# Reading a nanobody interface on antibiotic biosynthesis monooxygenase

The starting design is a nanobody that sits across helices, a strand and a loop of an antibiotic biosynthesis monooxygenase from Gammaproteobacteria. All structures and outcomes here are computed predictions, untested by experiment.

Target sequence: MLTIMATLKVKPEYLSEYLLLAKELTRETFGKRKGCLAYSFLQQRDNPTQFVLYEQWDSQDTLNHHIQWLIEKLGPAKPDGFLPQKLMDMYQDGHVNYYRVME

Starting nanobody: EVQLQESGGGLVQAGGSLRLSCAASGRTDDINVMGWFRQAPGKEREFVAEIRESGGFRYYADSVKGRFTISRDNAKNTVYLQMNSLKPEDTAVYYCAAAKDIYSFKQYWGQGTQVTVSS

Structure prediction before any mutation:
Amino acid sequence: MLTIMATLKVKPEYLSEYLLLAKELTRETFGKRKGCLAYSFLQQRDNPTQFVLYEQWDSQDTLNHHIQWLIEKLGPAKPDGFLPQKLMDMYQDGHVNYYRVME
Amino acid sequence: EVQLQESGGGLVQAGGSLRLSCAASGRTDDINVMGWFRQAPGKEREFVAEIRESGGFRYYADSVKGRFTISRDNAKNTVYLQMNSLKPEDTAVYYCAAAKDIYSFKQYWGQGTQVTVSS
């Protein structure tokens, strides 16, 4: 099981478009994509451009298939990295960490 | 930090083959995606291929699909690009790149290796 938190800062001028995209991705991923156990965009309450994308996937393989789907939906990476074009245009900054669930 | 070293570039006739290698060193345990980009003289750098940690996911630019194959040796932290049926338009400096994942703005780049395809 993979648990992922991506900390993402959206450019202010793209905030409205990003909110629509986040709702669309949630609708198409949670309860639909094979192996998706959690998929939530969390907007910081007092900082509207700051987000966390919380994901859980049952395996690396199901996550990789989801990433392939994201690339197909959102476009190939820009020349300066692996982030899909549409997301690179909207984000000011981002980083991702993988977590272990403590039991 | 991660350091990337490309090798295997050179001069080859059209229709020929080359195999590029990219060895990763340093703090590589967090790298989940590696790939190749290329830049021809006077053009923007473009995506060529990528491969993910499990080695099951591979993605190619349309211009190289069916001719190039990306692979990974996880024990050596090395990624390969097998380039078959080379064309003069494949002439470029080829760069290896690595990142933690698609949401990471920190990416590592090699110094590049020249590939020249003569007609």

Numbering runs sequentially along each chain, with no antibody scheme. Every change is to the binder.

The target's loop residue Phe82 rests against binder Val33, Phe37, Glu50, Ala97 and Ala99. Of the binder's three recognition loops, or CDRs, CDR2 lies along the target helix bearing Asn64, Ile67, Gln68 and Ile71. CDR3 follows the target strand from Gln92 to Tyr98 and reaches the nonpolar residues nearby. This is our first working design.

## Trial 1

Q: Good or bad for binding: Arg52Asn, Tyr59Pro, Lys100Leu and Phe105Trp?

A: Very bad, by prediction, so the working design stays. In it, CDR2's Arg52 and Tyr59 lean on the target helix, while CDR3's Lys100 hydrogen bonds to target Val96 and Asn97, and its Phe105 lies against target Met88 and Tyr91. Leucine's side chain cannot hydrogen bond, and tryptophan may be too bulky. However, the variant has no reliable pose, and no single change can be blamed.

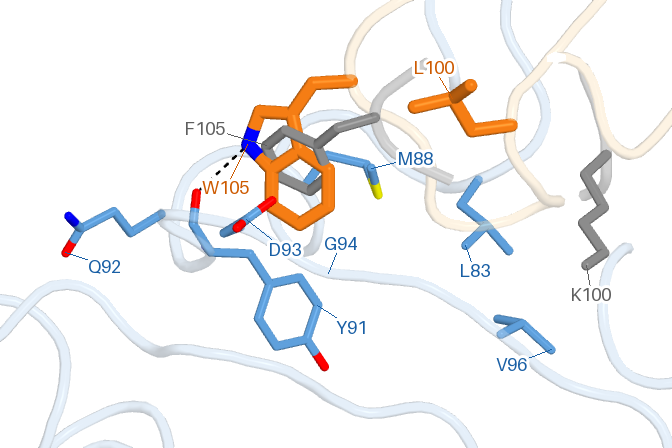
Phe105Trp and Lys100Leu, with old side chains gray and new ones orange, beside target residues in blue, including Met88, Tyr91 and Val96. The close-ups each come from a single predicted structure, whose polar contacts are dashed; only those that persist from model to model count as bonds in the text.

## Trial 2

Q: Are Met34Trp, Ala99Leu and Lys100Tyr likely to strengthen binding?

A: No, they are predicted to weaken it greatly, and we drop them. Binder Met34 in CDR1 only grazes target Phe82, whereas binder Ala99 sits directly against it. Larger side chains may crowd that site, and replacing binder Lys100 puts its hydrogen bonds at risk. No dependable pose emerges to test either idea.

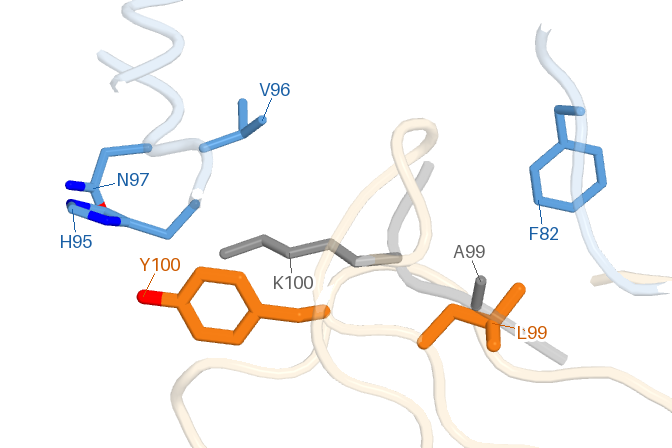
Lys100Tyr and Ala99Leu with target Phe82, His95, Val96 and Asn97.

## Trial 3

Q: After Tyr59Ala, Asp101Asn and Ile102Pro, does binding go down?

A: Yes, predicted binding falls sharply, and none is kept. In the working design, Tyr59 touches target Ile71 and Pro76, binder Asp101 hydrogen bonds to target Tyr98, and binder Ile102 meets target Ile67 and Pro84. Lost nonpolar surface, a lost charge or a CDR3 constrained by proline could each matter, but the variant cannot be placed with confidence.

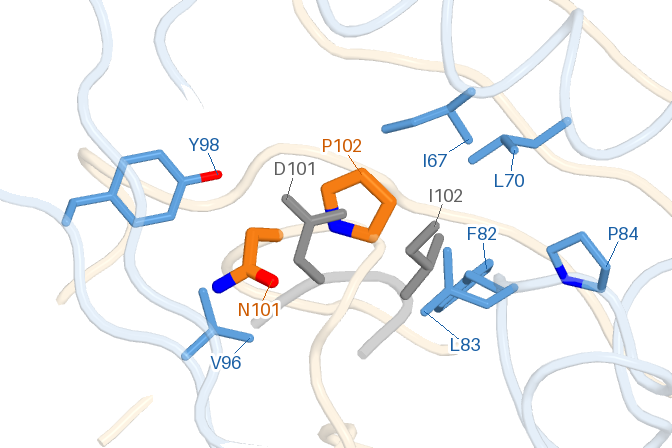
Ile102Pro and Asp101Asn with target Ile67, Pro84 and Tyr98.

## Trial 4

Q: Good or bad for binding: Arg52Phe, Asp101Gly and Phe105Gln?

A: Bad, by a wide computed margin, so we leave them. Binder Arg52 loses its charge beside the target helix, and glycine removes the side chain available to bond with target Tyr98. Glutamine may also cover target Leu83, Met88 and Tyr91 less well than a ring does. The new contacts are too uncertain to read.

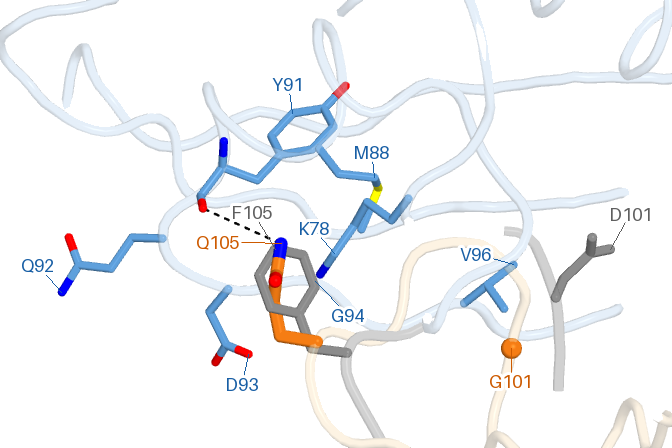
Phe105Gln and Asp101Gly with target Met88, Tyr91 and Val96.

## Trial 5

Q: Is Ile102Leu likely to strengthen binding?

A: No, it is expected to weaken it, and isoleucine stays. This CDR3 residue fits against target Ile67 and Pro84. Leucine is the same size and similarly nonpolar, but branches one carbon farther from the backbone. Shape therefore seems to matter here, although there is no trustworthy pose to show how.

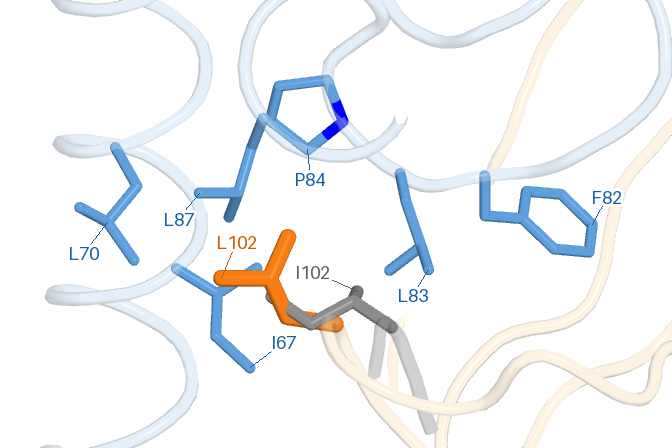
Ile102Leu with target Ile67, Phe82, Leu83 and Pro84.

## Trial 6

Q: With Phe57Ser, Tyr103Arg and Phe105His, does binding drop?

A: Yes, modelled binding drops, and the working design stands. Three aromatic contacts change at once: Phe57 on the target helix, Tyr103 against target Ala6, Leu8 and Leu53, and Phe105 beside the target strand. Arginine's charge plausibly suits those leucines poorly, but the pose is unresolved and the three effects cannot be separated.

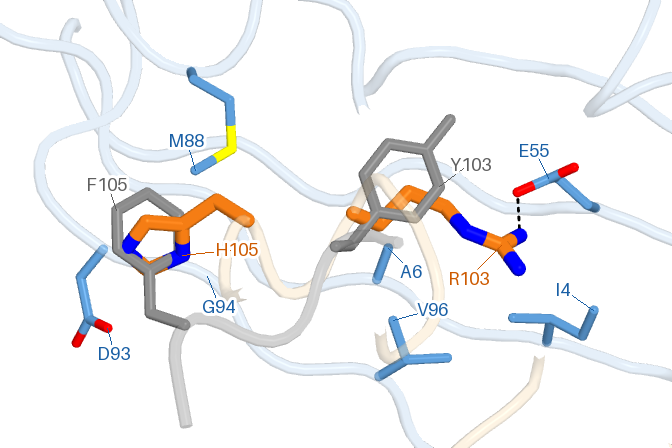
Tyr103Arg and Phe105His with target Ala6, Met88, Gly94 and Val96.

## Trial 7

Q: Good or bad for binding: Ala98Asp, Ala99Trp and Tyr103Asp?

A: Bad, with a large predicted loss, so all are discarded. Both CDR3 alanines lie near target Phe82, where charge or bulk may be hard to accommodate. Aspartate at binder position 103 would also face a nonpolar patch, where shedding its water is costly. These remain inferences, as the variant finds no convincing pose.

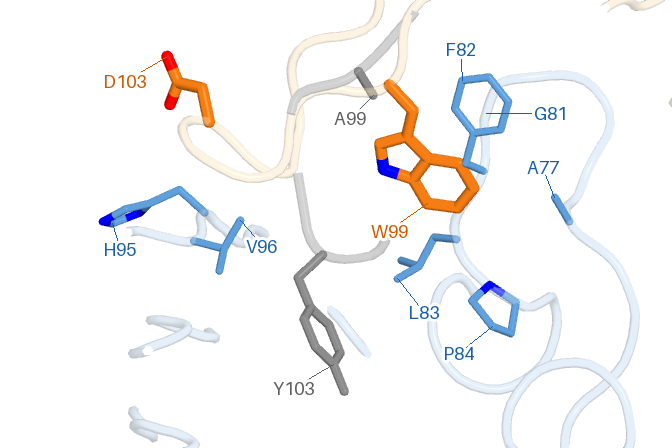
Tyr103Asp and Ala99Trp, laid onto the earlier design's pose, with target Phe82, Leu83 and Val96.

## Trial 8

Q: Is Ser54Arg likely to strengthen binding?

A: Yes, predicted binding improves, and Arg54 joins the working design. In CDR2, serine hydrogen bonds to target Asn64, while arginine gives up that bond and merely brushes target Gln60. Elsewhere, binder Asn32 comes to rest on target Tyr98. The arginine's own contacts do not explain the gain.

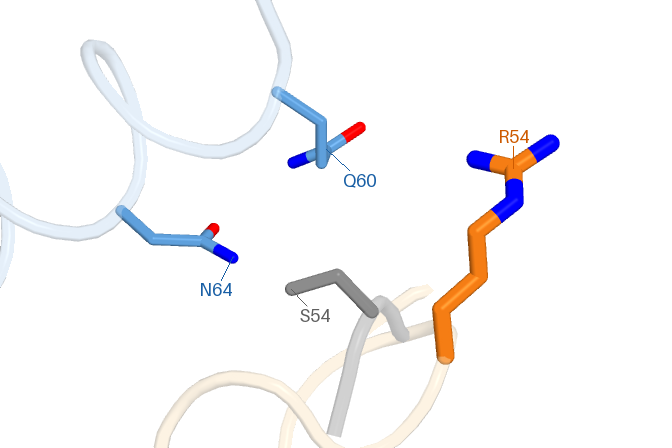
Ser54Arg with target Gln60 and Asn64.

## Trial 9

Q: After Gly35Arg, Arg52Tyr, Tyr59Trp and Tyr103Leu, does binding go down?

A: Yes, computed binding goes far down, and we keep none. Arg35 in CDR1 presses on target Phe82, the pose shifts, and binder Phe37 and Ala97 lose that ring. Binder position 52 leaves target Ile67, and position 59 moves from target Ile71 to Gln68. Leu103 keeps target Leu83 and adds Val96, but loses Ala6, Leu8, Leu53 and Tyr91. Crowding around target Phe82 and a shorter reach from CDR3 may both contribute.

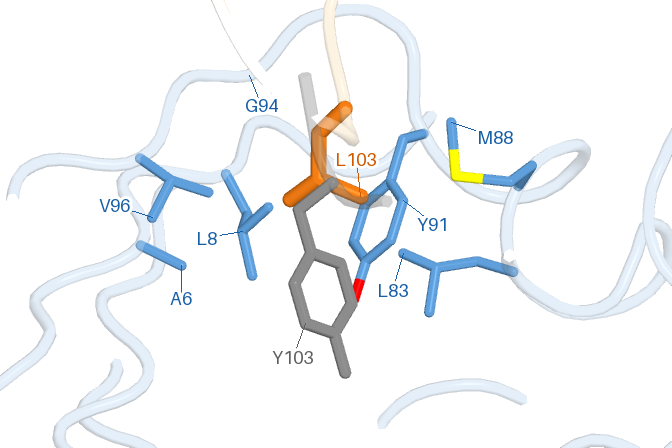
Tyr103Leu with target Ala6, Leu8, Leu83, Tyr91 and Val96.

## Trial 10

Q: Good or bad for binding: Val33Ile, Met34Val and Lys100Pro?

A: Bad, in the prediction, so the working design is unchanged. The two CDR1 positions meet target Phe82 much as before. Proline, however, loses the lysine's hydrogen bonds to target Val96 and Asn97. Binder Asn32, Ile102 and Tyr103 also let go of target Tyr98, Phe82 and Leu53, respectively. A CDR3 distorted by proline is a reasonable suspect, though that change is not tested alone.

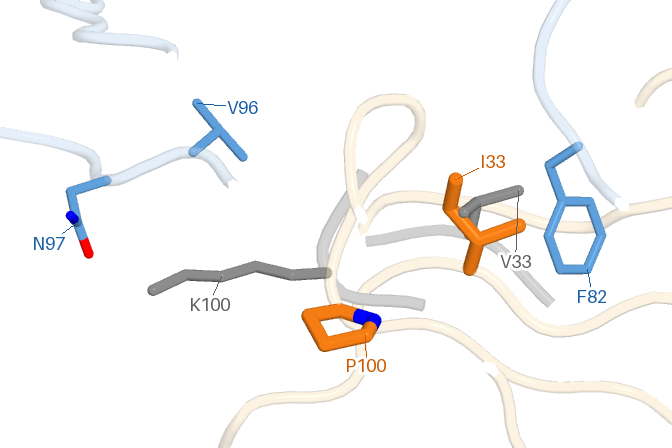
Lys100Pro and Val33Ile with target Phe82, Val96 and Asn97.

## Trial 11

Q: Are Asp101Pro, Ser104Thr and Phe105Tyr likely to strengthen binding?

A: No, it is expected to be much weaker, and they are set aside. All three positions follow the target strand: Asp101 bonds to target Tyr98, Ser104 skims the surface, and Phe105 pairs its backbone with that of target Gly94. Proline could bend this stretch, and tyrosine's hydroxyl may lack a partner, but no firm pose shows the cause.

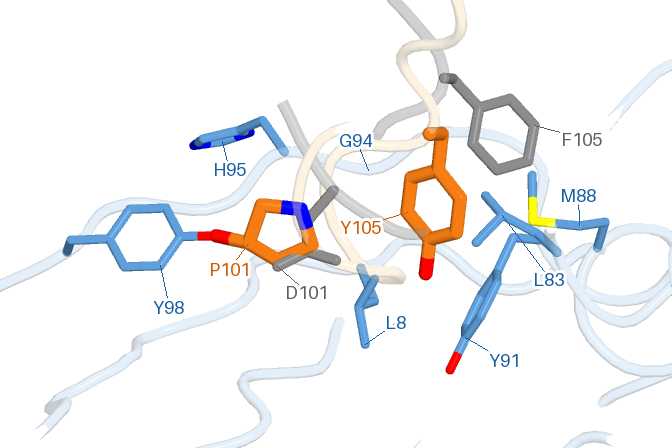
Phe105Tyr and Asp101Pro with target Met88, Tyr91, Gly94 and Tyr98.

## Trial 12

Q: With Gly55Glu, Tyr103Phe, Phe105His and Gln107Leu, does binding drop?

A: No, predicted binding rises instead, and all four enter the working design. Where glycine has no lasting contact, Glu55 in CDR2 lies against target Tyr98 and hydrogen bonds to it, adding a backbone hydrogen bond with target Asn64. Phe103 keeps target Leu8, Leu83 and Tyr91 and trades Ala6 and Leu53 for Gly94, His95 and Val96, a largely nonpolar setting that may suit a ring without a hydroxyl.

His105 gives up the backbone pairing with target Gly94, but stays on target Met88 and bonds to the backbone of target Tyr91. Leu107 settles on target Asp80, Gly81 and Phe82, which glutamine only grazes.

Binder Arg54 now reaches target Tyr98 and the Val96 backbone, contacts that binder Asn32 and Lys100 lose, and binder Arg52 loosens from target Ile67. Credit belongs to the set. Phe105His also appears in trial 6, so a losing combination need not rule out its members.

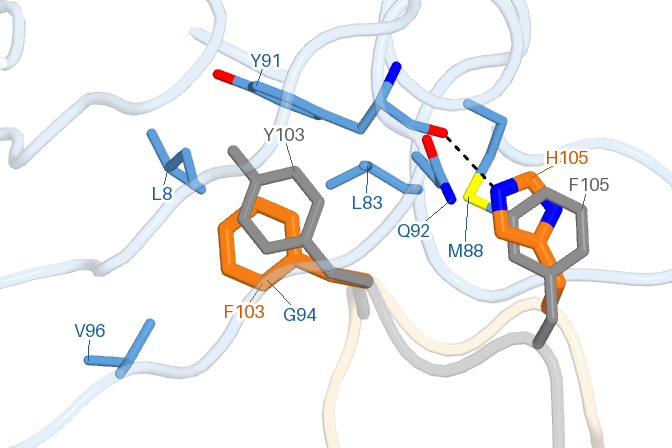
Tyr103Phe and Phe105His, with the old binder laid onto the new pose, beside target Leu8, Leu83, Met88 and Tyr91.

## Trial 13

Q: Good or bad for binding: Asn32Glu?

A: Bad, as modelled, so asparagine stays. Neither residue holds a steady target contact from this CDR1 position. Binder Glu44 gains target Pro79, and binder Glu55 gains target Gln60 and Ile67, but binder Arg54 loses its bond to the target's Val96 backbone. The effect seems indirect, perhaps from the added charge disturbing nearby polar contacts.

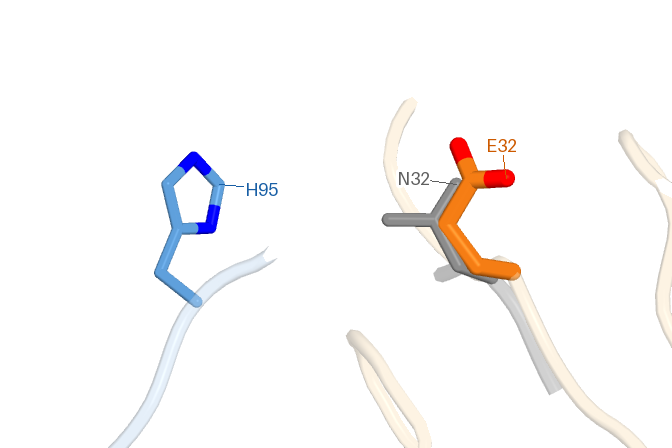
Asn32Glu with target His95.

## Trial 14

Q: Are Arg52Val, Glu55Gln, Gly56Ser and Ile102Val likely to strengthen binding?

A: No, the prediction is far weaker binding, and none carries forward. Val52 loses arginine's light touch on the target. Gln55 still lies on target Tyr98 but no longer hydrogen bonds to it, and its backbone bond moves from target Asn64 to Gln60. Binder Arg54 again loses target Val96. Ser56 and Val102 keep their predecessors' contacts, so disrupted CDR2 hydrogen bonding is one plausible cause.

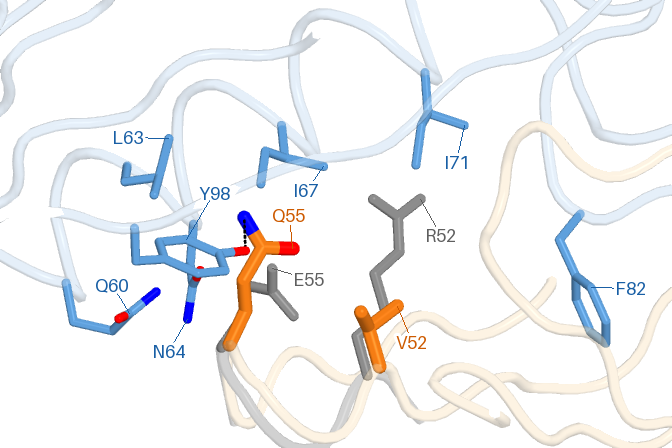
Glu55Gln and Arg52Val with target Gln60, Asn64, Ile67 and Tyr98.

## Trial 15

Q: After Gly35Glu, does binding go down?

A: Yes, computed binding falls steeply, and glycine stays. Binder Gly35 only just reaches target Phe82, and its lack of a side chain probably leaves room for the ring. Glutamate would put bulk and charge there. No reliable pose confirms this, but it agrees with the disturbance seen when arginine occupies this position in trial 9.

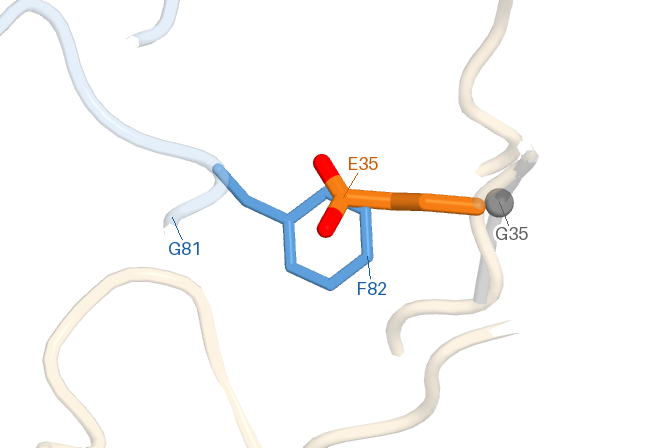
Gly35Glu, laid onto the earlier design's pose, with target Gly81 and Phe82.

## Trial 16

Q: Good or bad for binding: Met34Val, Arg52Trp and Tyr59Ser?

A: Good, by prediction, and all three are kept. Where arginine makes only glancing contact, Trp52 rests on target Ile67 and Leu83, nonpolar partners that should suit its broad ring. Ser59 gives up tyrosine's close contact with target Gln68 and Ile71, and Val34 remains at the edge of target Phe82.

Binder Glu55 gains target Gln60, and binder His105 bonds to the target's Met88 backbone. Meanwhile, binder Asp101 loses a bond to the target's Val96 backbone, and binder Ile102 leaves target Phe82. Tryptophan is a tempting explanation for the gain, but no variant isolates it.

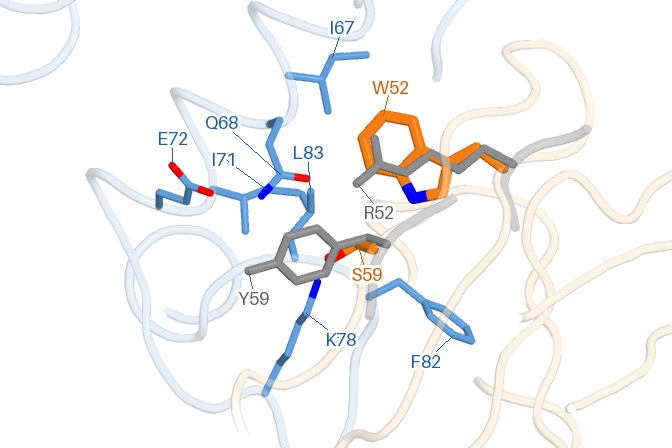
Arg52Trp and Tyr59Ser with target Ile67, Gln68, Ile71 and Leu83.

## What the predictions favor

The best design overall comes from trial 16 and is predicted to bind far better than the start. It carries Met34Val, Arg52Trp, Ser54Arg, Gly55Glu, Tyr59Ser, Tyr103Phe, Phe105His and Gln107Leu.

Final nanobody: EVQLQESGGGLVQAGGSLRLSCAASGRTDDINVVGWFRQAPGKEREFVAEIWEREGFRSYADSVKGRFTISRDNAKNTVYLQMNSLKPEDTAVYYCAAAKDIFSHKLYWGQGTQVTVSS

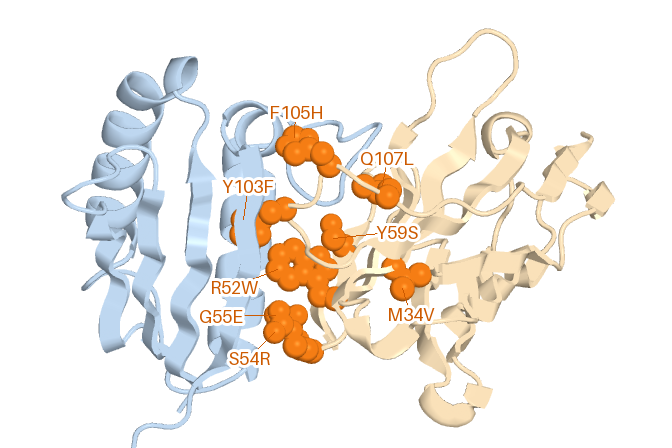
The whole final complex, with the target pale blue, the binder pale orange and side chains that differ from the start as orange spheres.

The predictions favor a roomy seat for target Phe82, lined by binder Val33, Phe37, Glu50, Ala99 and Leu107, with Gly35 left small. Around it, binder Arg45, Glu50 and Lys65 form salt bridges with target Asp80, Lys78 and Glu72, respectively.

On the nonpolar surface spanning target Leu8, Ile67, Ile71 and Leu83, they favor aromatic rings, namely binder Trp52, Phe57 and Phe103, alongside the particular shape of Ile102. Along the target strand, they favor hydrogen bonding partners: binder Arg54, Glu55 and Asp101 for the target's Val96 backbone, Tyr98 and His95, respectively. Binder His105 does the same for the backbone of target Met88 and Tyr91.

Single changes argue against glutamate at binder positions 32 and 35, and against leucine at 102. Less directly, grouped changes suggest avoiding bulk at 99, charge at 103 and proline from 100 to 102. Apart from Ser54Arg, every retained change arrives in a group, so the predictions support those combinations more firmly than any one member.